The target is 50S ribosomal protein L7ae from Negativicutes, a member of a family of RNA-binding proteins. The site bound in the model spans helices, strands and connecting loops, and mixes basic and polar side chains with exposed hydrophobic ones.

Target sequence, possibly a single domain of the protein: MNDQKLASLLGLAQKAGKIASGELSVEKAVKSGKARLIIIASDSSDGTKKKYRDMSQYYQVPLHEVLTKQQLGNCIGKEYRAALTIVDKGFSNAVLKALMQ

The binder is an antibody Fv, which starts as: VH: EVKLVESGGGLVKPGGSLKLSCAASGFDDLVYKMSWVRQTADKRLEWVASIWGTGNAYYSGSVKGRFTISRDIARNILYLQMSSLRSEDTAMYYCARAEIYRRPLDHWGQGTLVTVSS VL: DVVVTQTPLSLPVSLGDQASISCRSSEVVQDPDGNTLLEWYLQKPGQSPKLLIYKASNRAPGVPDRFSGSGSGTDFTLKISRVEAEDLGVYYCFDALRPPFKFGGGTKLEIK

The two are predicted to dock like this:
């Protein structure tokens, strides 16, 4: 996996306004059908991971654990972020392809 | 072309284990959701399990705790590890593909037969 | 769990007849985007199932326009305007909204 390529893609998606980040924003995007891919930080608590895994299953949105909370926040110009979601199909597909590496 | 080829079916005794494989080609692995669907002798279809390219897995109640779906992403192979097999698990097992954004099962393999009998 | 009920179980027809198959889900089949994730599959003799209709009414690529899907909420219908010999087989509806995903019991379309 190429963390630099992933971080660059997340940064571009944020600049394009295609990222929802933080618990409330991610939950809203998932429940409204806008979310295309959920990303949670690998160092998130077990409770946080369970919450998003349950959300992923119920609303049928793919989910991946990657990076740390610090790295995830940095990718989008924020401080710590346990979770974010991509609300654009094109960016989601590009990120998924980068994760295959 | 999208091609799905199942293998690993056979005769197994109740309580036994079996691992099914589905060799996939002609598409990017992570962009697609992969599923196992089985067909019993009475022709009923039952969804068994699905896995996203990201590794999230989902199971029907009838197999949860006994079956494990997994993927070898590099080799583009889908697996179904079956344990604690019962006579009710006797079926033709199909692998099937869907694109991740609520797309239907648009490609199916030809199936592999699992028979659970004493 | 969702229960998906298909009627009739067997549908004998003459070639050229209209055919109608009903599907009912015990829960509303609609996602947060407003899409109705109800699908229809056809399994011809000796073959694997193949996608026929998705999102209740959209024909899959290559499916003739004599096939039409309709319905919303919990009640759905597949219609064949003029049955041809290649249409014979078992038809399944599928509630694809949420796991556990459920197929209908099947409808065998066969010649009288």

Residues are numbered sequentially along each chain, not by an antibody scheme. All structures and outcomes here are computed predictions, and none comes from an experiment.

At the start, CDR-H1 reaches target K97 and M100, CDR-H2 lies along the target from Q57 to H64, and CDR-H3 meets target R36 and K89. The light chain contacts target K31 to G33, R36, and Q57 to Q60. Each candidate is made from the running best, initially this design, and compared with it.

The first candidate combines heavy-chain Y58N and Y101D. Heavy-chain Y58 rests against target Q57, and heavy-chain Y101 against target R36 and K89. The pair underperforms badly in silico. No reliable binding pose emerges, so there are no new contacts to interpret, and this comparison cannot separate the mutations.

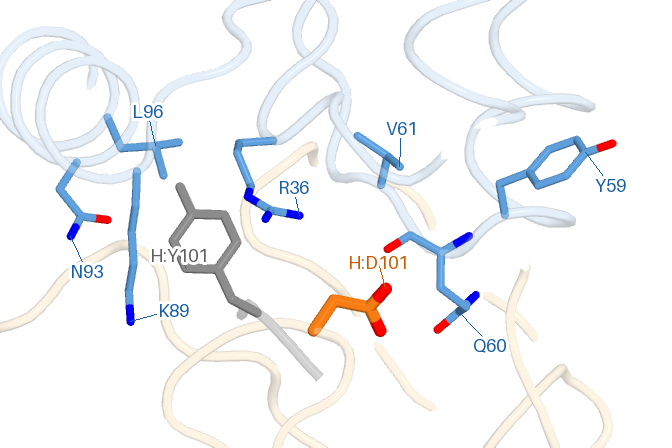
Heavy-chain Y101D laid onto the earlier pose near target R36 and K89, with the old side chain gray, the new one orange and target residues blue. Only one of the repeated predictions is pictured each time, with dashes for its possible hydrogen bonds; the text goes by what most predictions agree on, which may be fewer bonds.

Next come heavy-chain T54D and light-chain F101W. The threonine contacts and hydrogen-bonds with target L63 and H64, while the phenylalanine touches target Q60. The modelled interaction gets weaker. The aspartate keeps most of these contacts but loses the backbone hydrogen bond to H64, and the tryptophan only grazes Q60. The pose also shifts, with CDR-H1 gaining contacts as heavy-chain Y101 leaves target R36 and K89. Either mutation could be responsible.

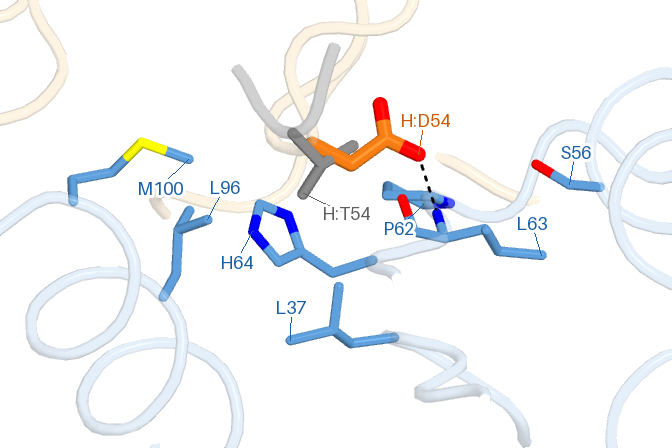
Heavy-chain T54D beside target P62, L63 and H64.

Heavy-chain N56H and Y101Q replace an asparagine lying against target L63 and the tyrosine beside target R36 and K89. This candidate underperforms the running best by a wide margin in silico. The antibody cannot be placed with confidence, leaving each mutation's share unknown.

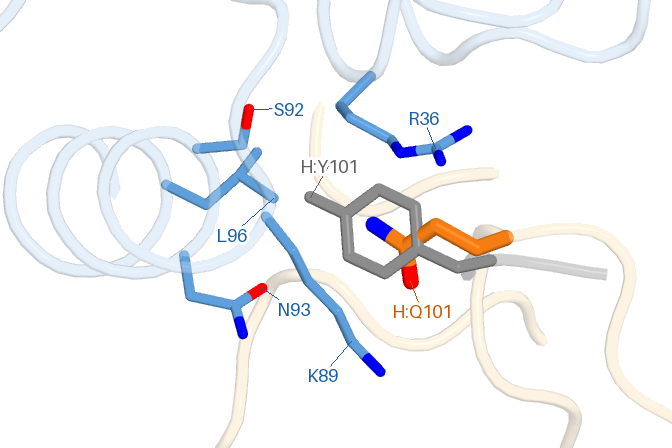
Heavy-chain Y101Q overlaid on the earlier pose, near target R36 and K89.

Heavy-chain I100L changes a CDR-H3 residue that sits against target P62. The modelled interaction becomes much weaker, and no dependable pose remains. Leucine matches isoleucine in size but branches farther from the backbone, so shape probably matters here as well as hydrophobicity.

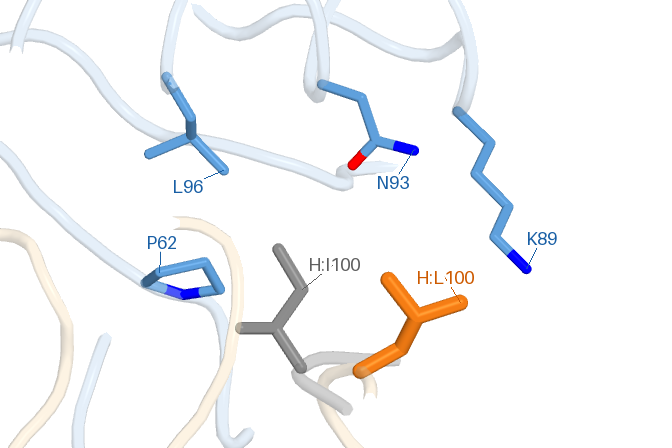
Heavy-chain I100L overlaid on the earlier pose, near target P62 and L96.

Another candidate pairs heavy-chain Y58Q with light-chain D33L. The tyrosine touches target Q57, while the aspartate touches target G33 and forms a salt bridge with target R36. In silico, the combination underperforms severely and yields no trustworthy pose. Losing either the aromatic ring or the negative charge could account for this.

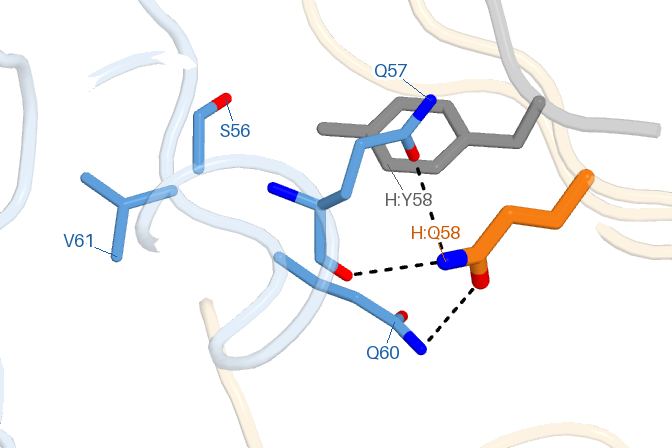
Heavy-chain Y58Q beside target Q57 and Q60.

Light-chain P99K replaces a CDR-L3 proline that lies against target Q57 and Q60. The result is a far weaker modelled interaction, with no well-defined pose. Proline restricts the backbone, and a flexible lysine may fail to preserve the loop's shape. The starting design is still the running best.

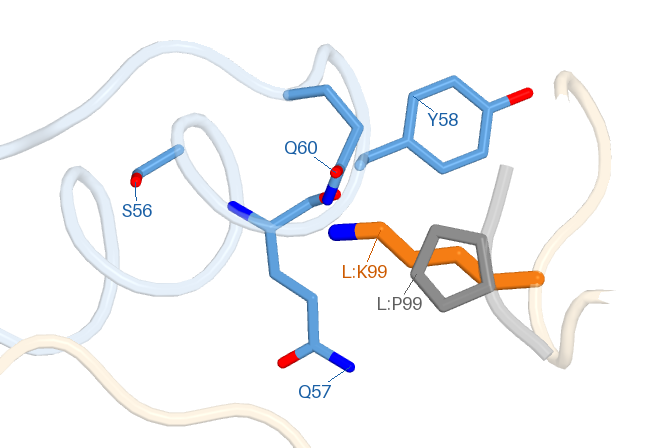
Light-chain P99K overlaid on the earlier pose, near target Q57 and Q60.

Heavy-chain Y101D now appears alone, removing the ring that rests on target R36 and K89. It outperforms the starting design in silico and is carried forward. The aspartate forms a salt bridge with R36, and heavy-chain R102 gains contact with target Q60. An acid probably complements this basic patch better than a neutral side chain does. The first candidate's loss therefore points to heavy-chain Y58N, alone or in combination, and shows how pairing can hide a useful mutation.

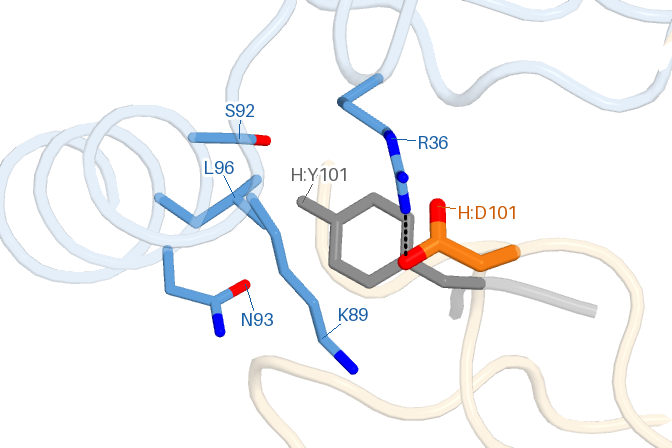
Heavy-chain Y101D beside target R36 and K89.

Light-chain D31N and F101Y are then added together. The aspartate has no consistent target contact, and the phenylalanine lies against target Q60. The modelled interaction gets stronger, so both mutations join the running best. The asparagine likewise has no consistent partner, but the tyrosine hydrogen-bonds to Q60. Heavy-chain L30 gains contact with target L96 and K97, and heavy-chain N56 bonds to the target L63 backbone, while some other contacts lapse, including heavy-chain T54 with target H64. A hydroxyl suits the glutamine amide and is a plausible cause, although neither mutation is tested alone.

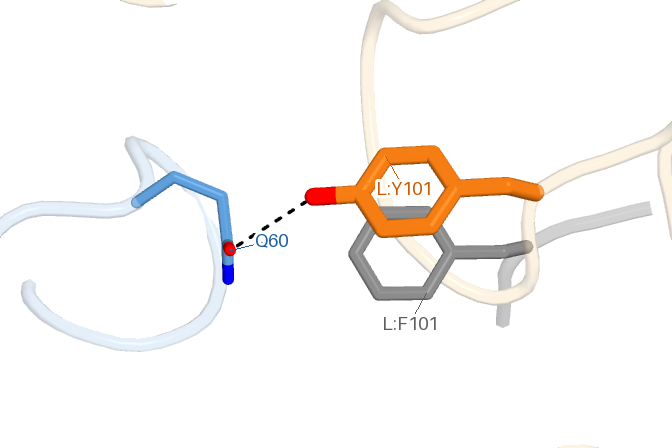
Light-chain F101Y beside target Q60.

Heavy-chain T54Y alters a threonine that now nestles against target P62 and L63. The candidate underperforms heavily in silico. The tyrosine touches target H64 and M100 instead, suggesting that a large ring cannot occupy the threonine's place beside the strand.

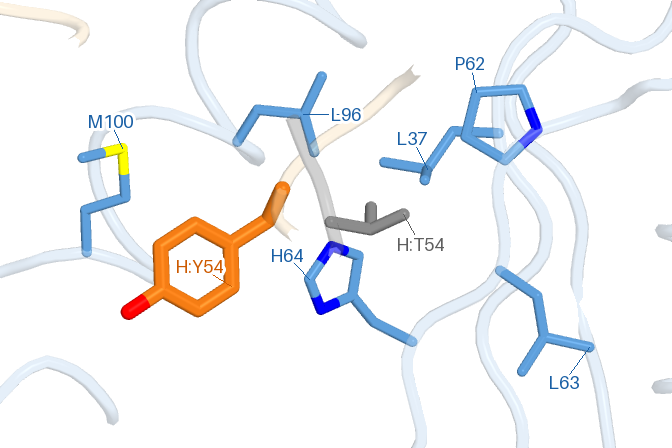
Heavy-chain T54Y among target P62, L63, H64 and M100.

In CDR-L1, light-chain P32N replaces a proline in contact with target Y59. The modelled interaction weakens. The asparagine keeps Y59, reaches target K31 and S32, and hydrogen-bonds to the K31 backbone. These contacts do not explain the decline, which may reflect the loss of proline's rigidity.

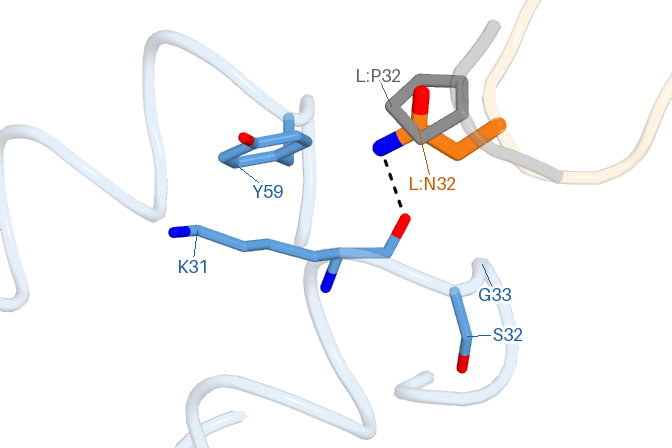
Light-chain P32N beside target K31, S32 and Y59.

Heavy-chain N56Q lengthens a CDR-H2 side chain that hydrogen-bonds to the backbone of target L63. This candidate outperforms the running best in silico and takes its place. The glutamine retains that bond, adds one to target S56, and lies against target P62 and L63. Heavy-chain W52 also gains a hydrogen bond to target Q60. The extra methylene apparently extends the amide's reach without sacrificing its original role.

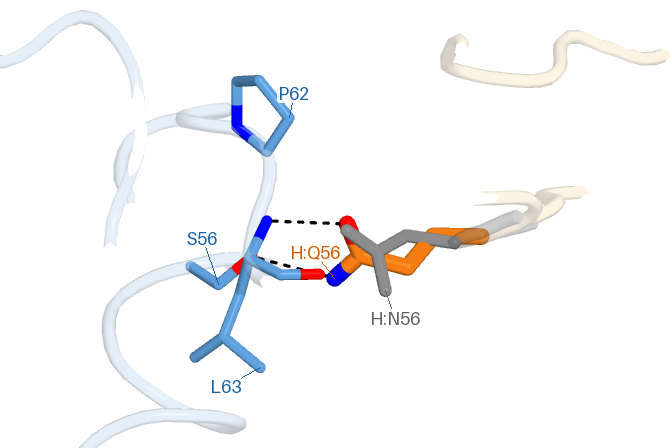
Heavy-chain N56Q beside target S56, P62 and L63.

Heavy-chain G53Y puts a ring where glycine only brushes target M100. The modelled interaction gets far weaker. The tyrosine reaches target L96, but heavy-chain W52 loses its hydrogen bond to target Q60, and heavy-chain T54 loses target P62. Glycine's small size or backbone freedom probably lets these neighbors settle into place.

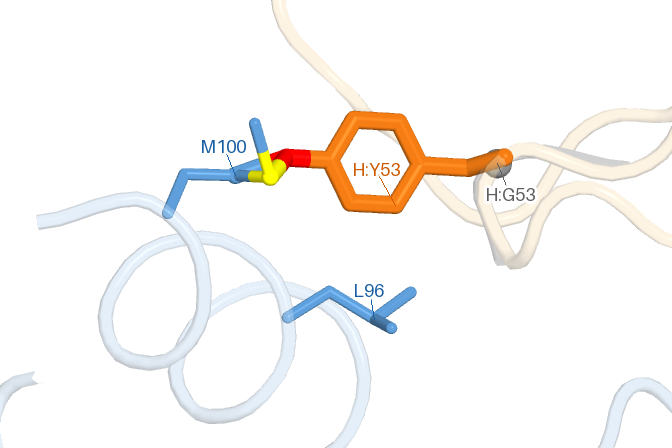
Heavy-chain G53Y beside target L96 and M100.

In CDR-H1, heavy-chain V31P replaces a valine resting on target K89, S92 and N93. It underperforms markedly in silico. The proline touches target N93 and L96, and although contacts appear elsewhere, heavy-chain D29 and L30 lose their hydrogen bonds to N93. Proline may force the loop into a shape that follows the target helix less well.

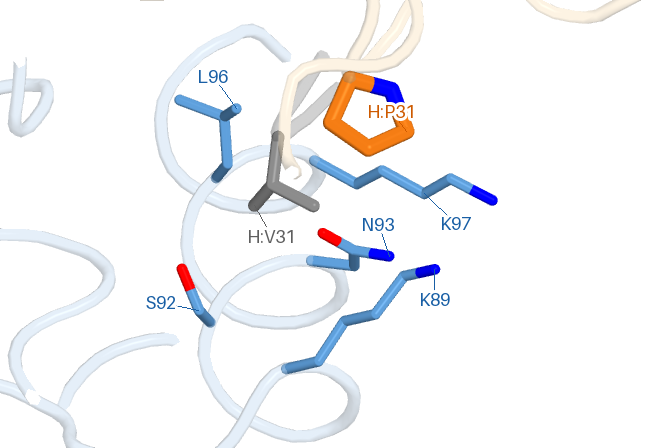
Heavy-chain V31P beside target K89, S92, N93 and L96.

Light-chain P99I exchanges the proline against target Q60 for a branched hydrophobic residue. A much weaker modelled interaction follows. The isoleucine only skims target Q57 and Q60, light-chain R98 loses its packing against target Y58, and heavy-chain W52 no longer hydrogen-bonds to Q60. Since lysine also fares poorly here, the position probably depends on proline's compact ring and constrained backbone.

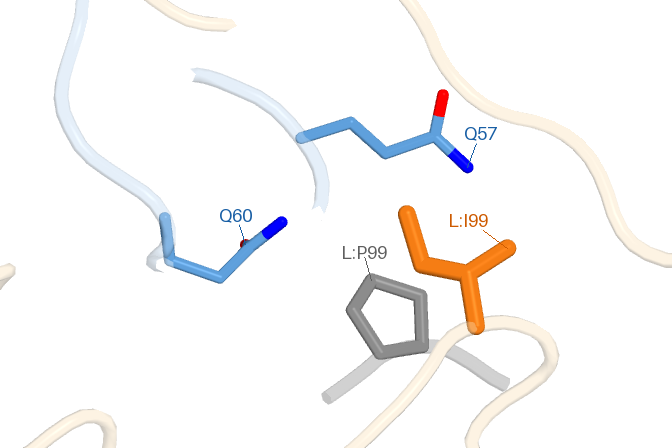
Light-chain P99I beside target Q57 and Q60.

Heavy-chain L30T changes a leucine that spans target L96, K97 and M100 and bonds through its backbone to target N93. In silico, the candidate underperforms. The threonine retains only M100, and heavy-chain D29 also loses N93. A shorter, more polar side chain seems less able to cover this largely hydrophobic face of the helix.

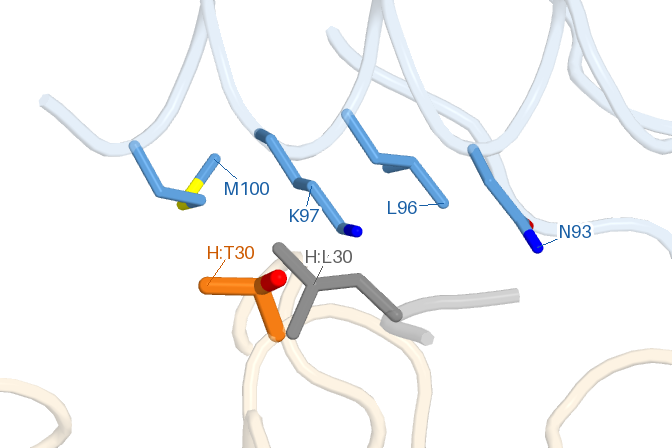
Heavy-chain L30T beside target N93, L96, K97 and M100.

Light-chain P32W substitutes tryptophan for the proline against target Y59. The modelled interaction weakens sharply. The indole touches target K31, G33 and Y59, but heavy-chain E99 loses its salt bridge with target K89, and heavy-chain W52 its hydrogen bond to target Q60. As with asparagine, removing proline may loosen the loop, and the added bulk may also disturb how the heavy chain sits.

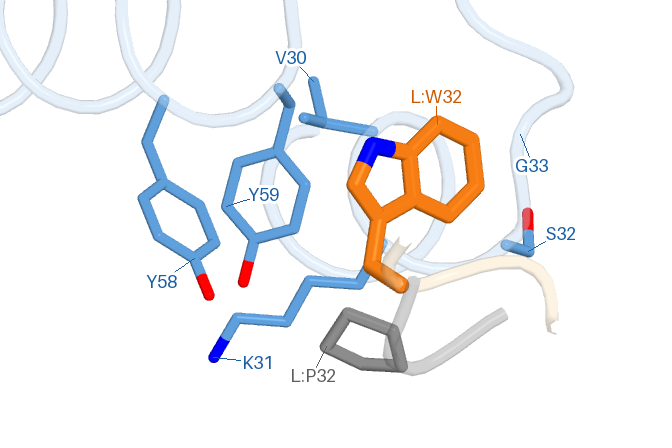
Light-chain P32W beside target K31, G33 and Y59.

Heavy-chain T54W replaces the threonine against target P62 and L63. This candidate greatly underperforms in silico. The tryptophan contacts target H64 instead, while heavy-chain D28 loses its salt bridge with target K97 and heavy-chain L30 its bond to target N93. Together with the tyrosine result, this suggests there is little room for bulk.

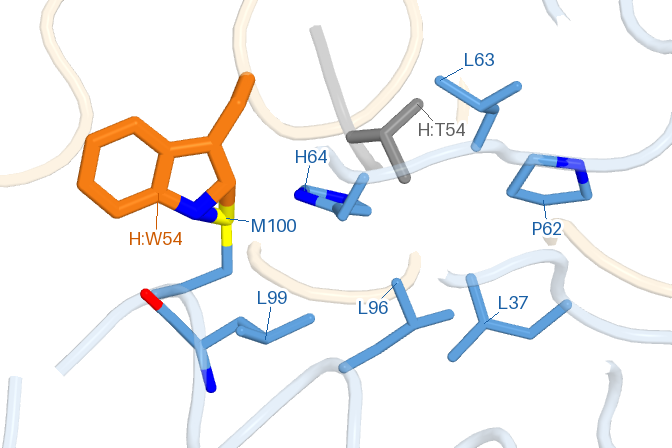
Heavy-chain T54W among target P62, L63 and H64.

The best design overall carries heavy-chain N56Q and Y101D with light-chain D31N and F101Y, and it far outperforms the starting design in silico. Its interface is predicted with confidence, though whether it really binds is unknown.

Final sequence: VH: EVKLVESGGGLVKPGGSLKLSCAASGFDDLVYKMSWVRQTADKRLEWVASIWGTGQAYYSGSVKGRFTISRDIARNILYLQMSSLRSEDTAMYYCARAEIDRRPLDHWGQGTLVTVSS VL: DVVVTQTPLSLPVSLGDQASISCRSSEVVQNPDGNTLLEWYLQKPGQSPKLLIYKASNRAPGVPDRFSGSGSGTDFTLKISRVEAEDLGVYYCFDALRPPYKFGGGTKLEIK

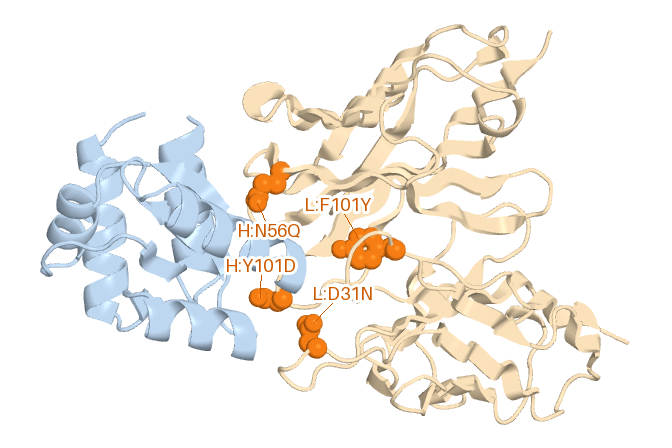
The final complex, with the target pale blue, the binder pale orange and side chains that differ from the start as orange spheres.

The predictions favor a binder that meets this target's basic residues with acids: heavy-chain D101 at target R36, heavy-chain E99 at target K89, and heavy-chain D28 at target K97. They also favor hydrogen-bonding partners around target Q60, supplied by heavy-chain K33 and W52 and light-chain Y101, and an amide at heavy-chain position 56 long enough to reach both target S56 and the L63 backbone. Nonpolar contacts appear to need particular shapes, with leucine at heavy-chain 30 against target L96 and M100, isoleucine at heavy-chain 100 against target P62, and a compact threonine at heavy-chain 54. Heavy-chain Y58 also seems worth keeping against target Q57, although that evidence comes only from paired mutations.

The predictions disfavor large aromatic residues at heavy-chain 53 and 54, proline at heavy-chain 31, and replacement of the prolines at light-chain 32 and 99. Extra contacts at a mutated position do not by themselves strengthen the modelled interaction. The favored side chains add a matching charge or hydrogen bond while leaving the neighboring loops seated on the target.